# Mutating a minibinder against an antitoxin domain

The target is an antitoxin Xre/MbcA/ParS-like toxin-binding domain-containing protein from Pseudomonadota: MQKMNLEDRIALTRAVVGLLDSWGVGAAGQIALLALPAGTRPGAVRQFRQNTAFPESEQVMERIEHLIGIADALRTSYPRNAHMGNIWMNRTNHRFDDRTPLAAMLEDGLGGIIAVRTHLDCAYDWYISGSDGASR

The starting minibinder has 71 residues: RRRIRRKLEKFRGRAKNVFKEIMEVAEEANDDDGNEEEEEEIKEQIKNAIILLQLMLLMYLFLRKKAEEEQ

The predicted pose of the binder on its target:
């Protein structure tokens, strides 16, 4: 069974690159955030932005899932104000050792991405903490 | 670990909220008072919301196909 057809994979790739472009992430940063294979050249990001799917691995898909969560949390925190979300992403923050949240994600890999998402979801996690029945 | 069905419901709910935001912003554009800076900001809001909606829908598709493989 094929996971996604090629058309959908290309659409996903372009949308991911578009999201990271909106955060001001350069090609090397995008490669790092997505955990793309070590041989991936920065020039490949231009191709991903146009009409080329990046490798669909579980690691890459996990990164995308968390990045979507961050994007949605920013939208919720700064309703109808993506500009403020971008400022937050690029402003130094005491919670990340006086690094920008973006720098924390680039430097700390998956752990940094999860930390940023967890920080943004703090109030939201409060509202959904029993949603899976884990209140057991 | 996590149930695929609960991830699917979560993404569906998130996508619905983003879609509502797109519709609300589009309605504000129809009531436009003609400010060029305001129009540009509205276009940017819609663009960013559409990207996020597309990501959510495509991730939903991926998770759904993954769940079908596990049968």
């Amino acid at each position: 069974m094929q996971k996604m057809n090629l058309e959908d994979r290309i659409a996903l790739t372009r949308a991911v690159v578009g999201l990271l472009d909106s955060w001001g992430v350069g090609a090397a940063g995008q490669i790092a955030l997505l955990a793309l294979p070590a041989g991936t050249r920065p020039g490949a990001v231009r191709q991903f932005r146009q009409n080329t799917a990046f490798p669909e691995s579980e690691q890459v898909m996990e990164r995308i899932e968390h990045l979507i969560g961050i994007a949605d949390a920013l939208r919720t925190s700064y309703p109808r104000n993506a500009h403020m979300g971008n400022i937050w992403m690029n402003r130094t923050n005491h919670r990340f050792d006086d690094r920008t949240p973006l720098a924390a994600m680039l430097e700390d890999g998956l752990g940094g991405i999860i930390a940023v998402r967890t920080h943004l979801d703090c109030a939201y996690d409060w509202y959904i903490s029993g949603s899976d029945g884990a209140s057991r | 670990r996590r149930r695929i069905r609960r991830k699917l419901e979560k993404f569906r709910g998130r996508a619905k909220n983003v879609f509502k935001e797109i519709m609300e912003v589009a309605e504000e554009a129809n009531d436009d008072d003609g400010n060029e800076e305001e129009e540009e900001e509205i276009k940017e809001q819609i663009k960013n919301a559409i990207i996020l909606l597309q990501l959510m829908l495509l991730m939903y598709l991926f998770l759904r196909k993954k769940a079908e493989e596990e049968q």

The site is mostly helical. The binder's second helix covers a nonpolar patch that includes target Leu12, Ala15, Leu19 and Ile68, while its first helix pairs with the charges of target Glu65, Asp72, Arg75 and Arg80.

All structures and outcomes here are computed, not measured. Each round mutates the incumbent, the best binder so far, and its mutations carry forward only if the variant takes over.

## Round 1

How is I51A, L52Y and E68I together expected to affect binding?

Binding is likely far weaker, and the variant cannot be placed reliably on the target. Alanine shortens a side chain that rests on target Ala15, Gly18 and Leu19, while tyrosine may crowd target Ala71 and Asp72. Binder Glu68 has no stable contact to lose.

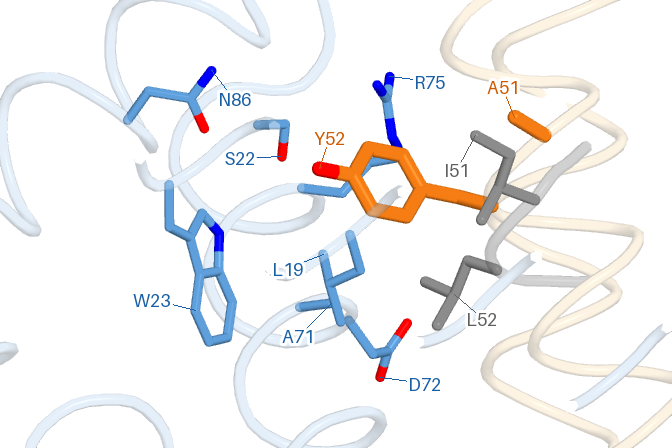
L52Y and I51A near target Leu19, Ala71 and Asp72, with old side chains gray, new ones orange and target residues blue. The close-ups each come from a single predicted structure, whose polar contacts are dashed; some don't hold up in repeat predictions, and the text doesn't count them.

## Round 2

Would you expect R6P, Q45R, L52Q and L55K to help the binder engage?

No, they should hinder it severely, and no dependable binding geometry emerges. Two interface leucines turn polar, with L55K bringing charge to target Val16, Leu19 and Ile68. Q45R may also repel target Arg80, and proline may disturb the first helix.

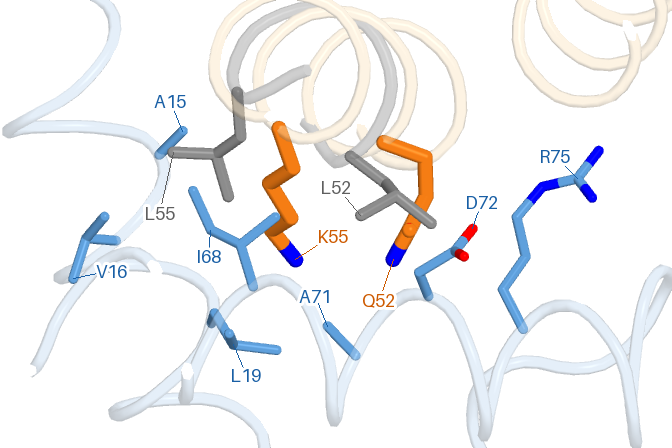
L55K and L52Q beside target Val16, Leu19, Ile68 and Asp72.

## Round 3

With R14L, E21D, E24R and L58V, would the binder hold on more firmly?

No, its predicted hold is weaker. R14L removes a salt bridge to target Asp72, and the shorter binder Val58 no longer reaches target Asp8 or Ala11. Either loss could matter. E21D preserves the bridge to target Arg75.

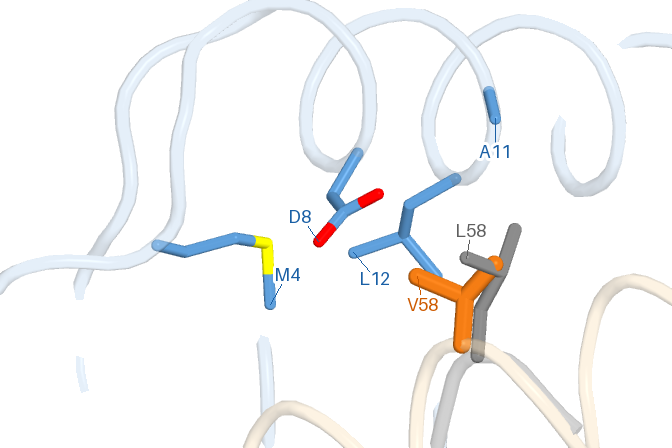
L58V among target Met4, Asp8, Ala11 and Leu12.

## Round 4

Does the K7N variant hold on as well as the incumbent?

No, it is predicted to hold less well. Binder Lys7 lies against target Glu65 and forms a salt bridge with it. Short, neutral asparagine does neither, which probably explains the decline.

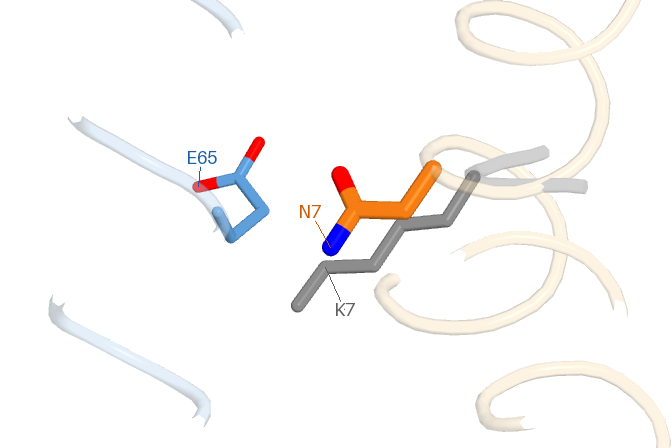
K7N beside target Glu65.

## Round 5

What happens to affinity with F11P, R14I, E28V and L58Y?

Predicted affinity falls sharply, and the binder's placement becomes uncertain. Proline threatens the first helix and removes a ring resting on target Glu65 and Ile68. Target Asp72 and Arg80 lose their charge partners, and binder Tyr58 may be too bulky. These effects cannot be separated.

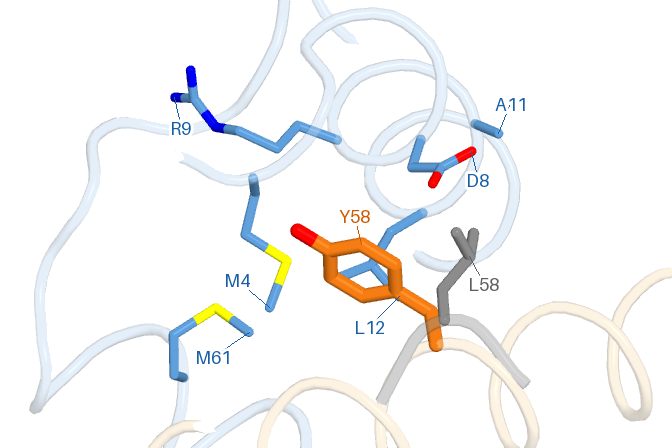
L58Y near target Met4, Asp8, Ala11 and Leu12.

## Round 6

Does E69D tend to improve or spoil binding?

It seems to do neither in the prediction. The shorter acid trades target Met1 for neighboring Gln2, suggesting a tolerant edge. The incumbent stays.

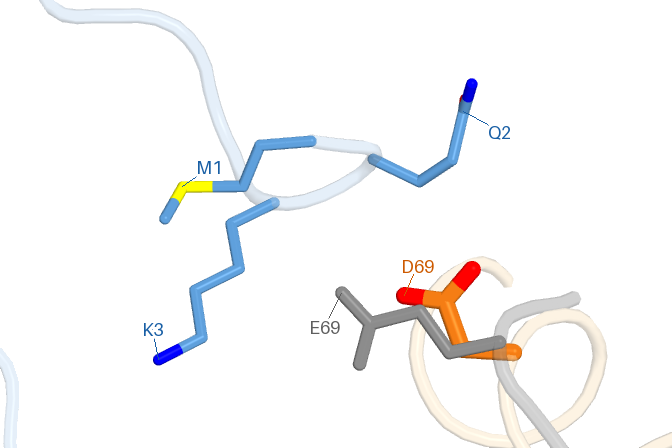
E69D beside target Met1, Gln2 and Lys3.

## Round 7

How should a variant with R6Y, E21I, E24K and E28D compare with the incumbent?

Its expected binding is comparable, so it is not kept. E21I loses the salt bridge to target Arg75 but still lies against it. New hydrogen bonds from binder Arg14 and Gln45 may compensate, and E28D retains the bridge to target Arg80.

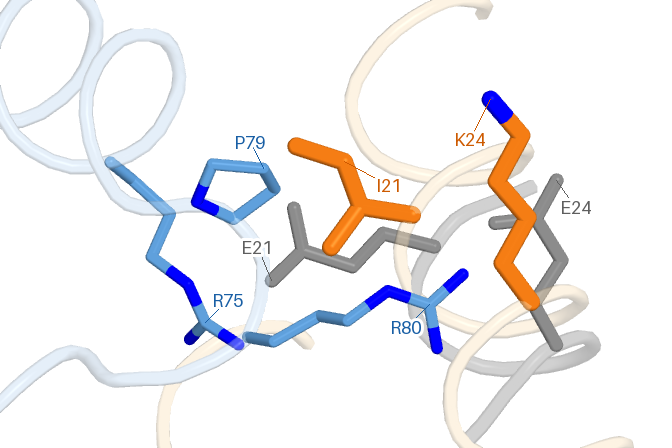
E21I and E24K near target Arg75, Pro79 and Arg80.

## Round 8

Should L52I, L61A and K66Q help engagement?

No, they are expected to hinder it. Binder Ile52 keeps leucine's partners and adds target Arg75. However, L61A gives up contact with target Asp8 and K66Q breaks the salt bridge to target Glu58, losses that may outweigh the addition.

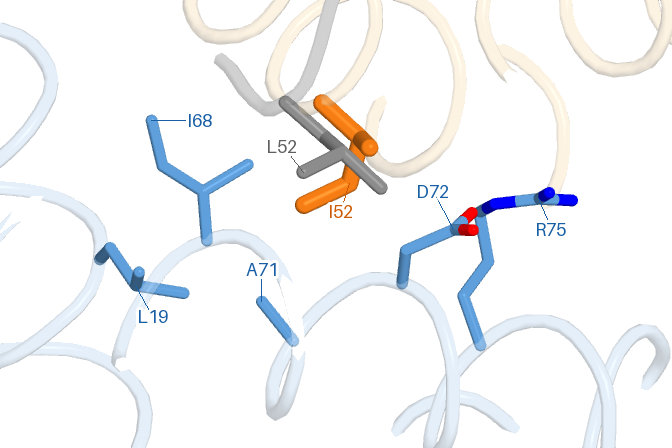
L52I near target Ala71, Asp72 and Arg75.

## Round 9

Would N17S give the binder a firmer hold?

Yes, the predicted hold is firmer, and this variant becomes the incumbent. Binder Asn17 only grazes target Arg75, whereas serine forms a hydrogen bond with it. The small hydroxyl plausibly sits better against the arginine than the longer amide does.

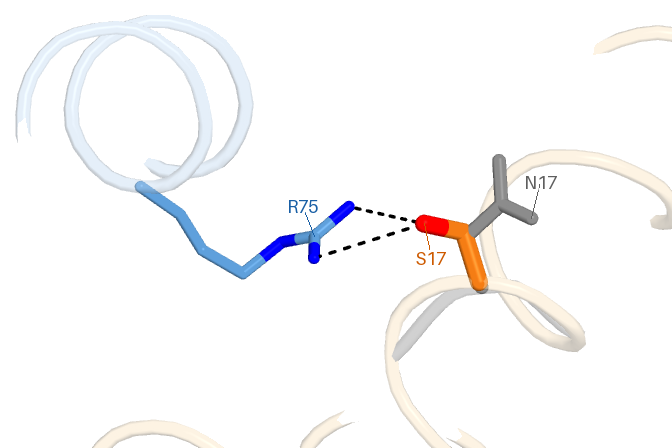
N17S beside target Arg75.

## Round 10

Does the binder hold on as well with E21R, E24Q, Q45P and I51L?

No, its modelled hold is far weaker. E21R replaces the salt bridge to target Arg75 with a positive charge in an arginine-rich region. Proline may distort the second helix, and I51L loses contact with target Gly18.

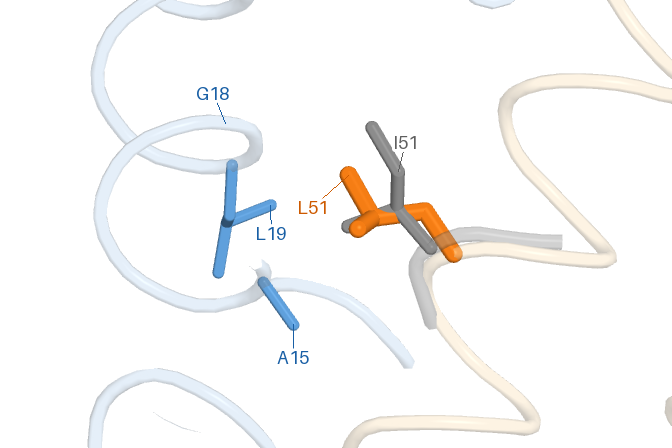
I51L against target Ala15, Gly18 and Leu19.

## Round 11

How does affinity respond to K10Y, L55V, F62E and E69T?

Computed affinity falls, although binder Tyr10 gains a hydrogen bond to target Arg117. L55V exchanges target Leu19 for Leu12, while F62E loses target Met4 and puts a charge against target Met61. Poorer nonpolar coverage is a plausible cause.

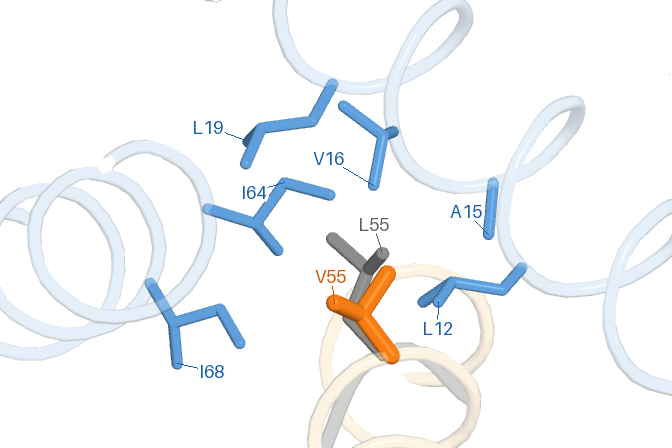
L55V among target Leu12, Val16, Leu19 and Ile68.

## Round 12

Do R14K, V18A and L58G improve or spoil binding?

They are predicted to spoil it. Lysine maintains the bridge to target Asp72, but alanine scarcely reaches target Arg75. Glycine gives up most of the packing on target Met4, Asp8, Ala11 and Leu12, and may also loosen the helix.

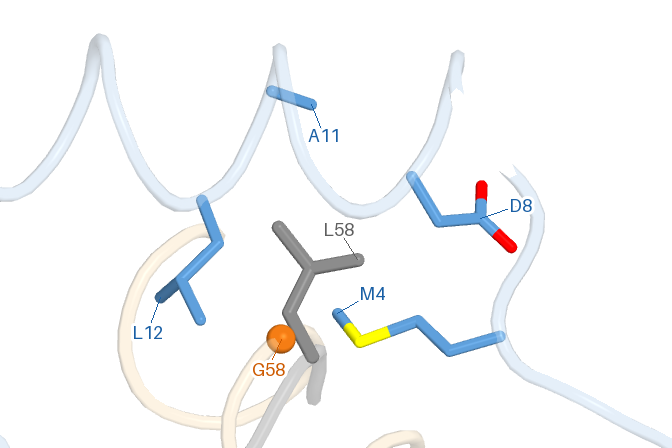
L58G facing target Met4, Asp8, Ala11 and Leu12.

## Round 13

What is the expected effect of L61K?

Binding is likely comparable, and the incumbent stays. Lysine forms a salt bridge with target Asp8, which leucine only brushes. The cost of drawing both charges away from water may cancel the benefit.

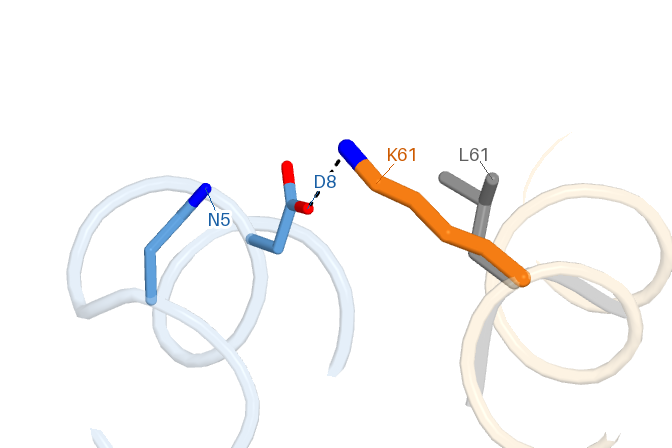
L61K beside target Asn5 and Asp8.

## Round 14

Would you expect E24Q, Q45H, Q54K and L55I to aid engagement?

No, they should hinder it greatly. Yet binder Ile55 keeps leucine's partners, binder His45 rests on target Arg80, and the other two positions make only glancing contact beforehand. The contacts do not explain so large a drop.

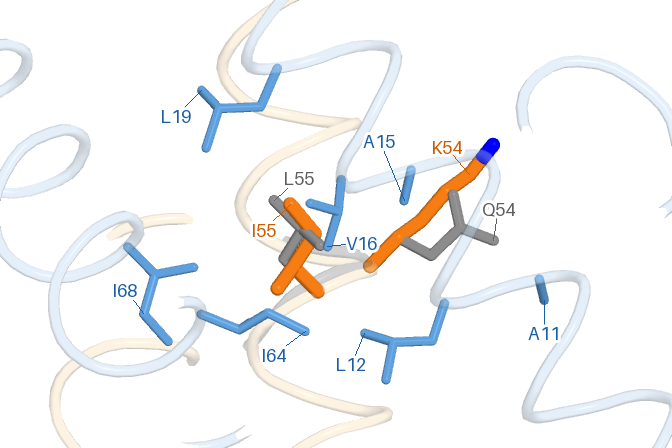
L55I and Q54K near target Ala11, Ala15, Leu19 and Ile68.

## Round 15

With E41I, Q45T and F62Y, would the binder grip more firmly?

Yes, the computed grip is firmer, and all three mutations enter the incumbent. Binder Ile41 makes a new contact with target Asn81, and binder Thr45 hydrogen-bonds to the backbone of target Arg80 and Ala82. Tyrosine keeps a ring on target Met4 and Met61 while also reaching target Lys3 and Glu56. Either end of the interface could supply the gain.

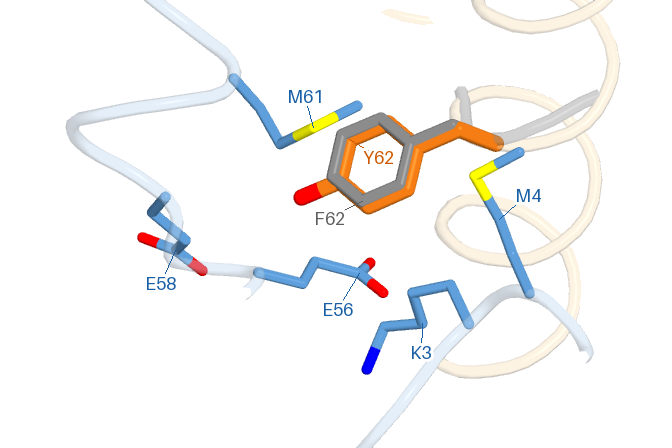
F62Y among target Lys3, Met4, Glu56 and Met61.

## Round 16

Does a variant with R14K, A49I and I51R hold on as well as before?

No, it is expected to hold less well. Binder Arg51 hydrogen-bonds to target Ser22 but brings charge to target Ala15 and Leu19, probably a poor trade. R14K keeps its bridge and A49I makes no lasting contact. Elsewhere, binder Lys66 loses its bridge to target Glu58.

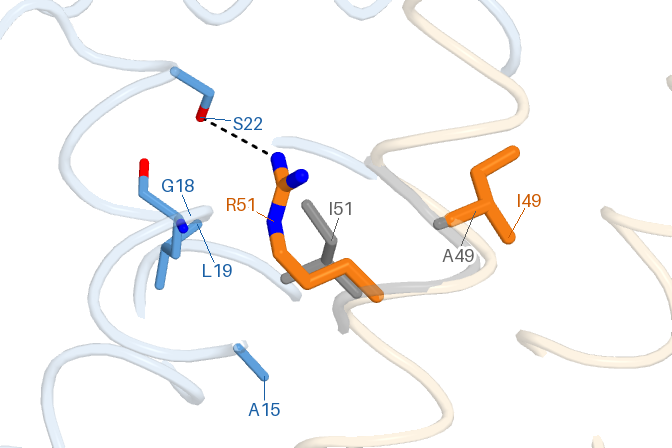
I51R and A49I, with target Ala15, Gly18, Leu19 and Ser22.

## Round 17

What happens to affinity when R1S, E28L, N48M and K65F are introduced?

Predicted affinity rises, and all four are kept. Binder Met48 adds target Ser22 to an existing contact with target Ala82, and binder Phe65 covers target Met4 as well as Lys3. This broader packing may outweigh the loss of salt bridges from binder positions 24 and 28 to target Arg80. R1S makes no stable contact.

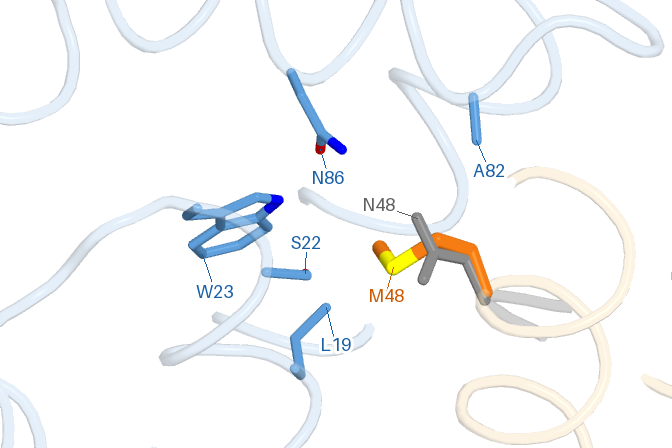
N48M near target Ser22, Trp23 and Ala82.

## The resulting design

The best design comes from round 17 and is predicted to bind far better than the start: SRRIRRKLEKFRGRAKSVFKEIMEVAELANDDDGNEEEEEIIKETIKMAIILLQLMLLMYLYLRFKAEEEQ

It carries R1S, N17S, E28L, E41I, Q45T, N48M, F62Y and K65F.

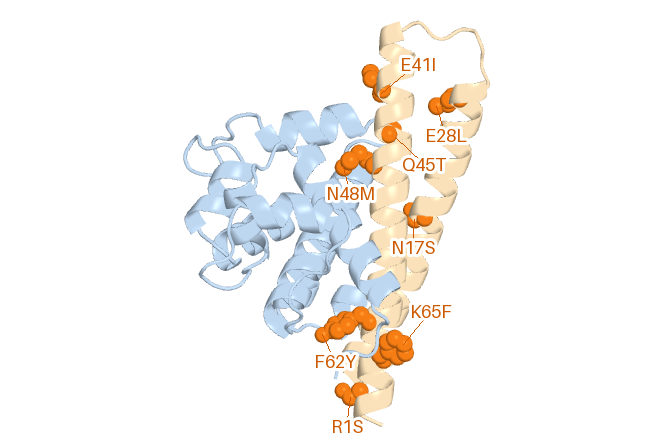
The final complex, with the target pale blue, the binder pale orange and side chains that differ from the start as orange spheres.

## What this target wants

The predictions favor a nonpolar face on the binder's second helix, built from Ile51, Leu52, Leu55, Met56, Leu58 and Met59. Every variant altering position 51, 52, 55 or 58 fares worse, even with similar side chains, though always alongside other mutations.

On the first helix, they favor complementary polar groups: binder Lys7 for target Glu65, a positive residue at binder position 14 for target Asp72, and binder Ser17 for target Arg75. Of these, only Lys7 and Ser17 are supported by single mutations.

Around the core, they favor binder Ile41, Thr45 and Met48 along the target's Arg80 to Ala82 stretch, and aromatic rings at binder positions 62 and 65 near target Met4. These arrive in groups, so individual credit is uncertain.

The predictions argue against shrinking or charging the core, putting proline in either helix, and removing the partner of target Glu65. An extra salt bridge at the rim, as with target Asp8, need not bring any gain.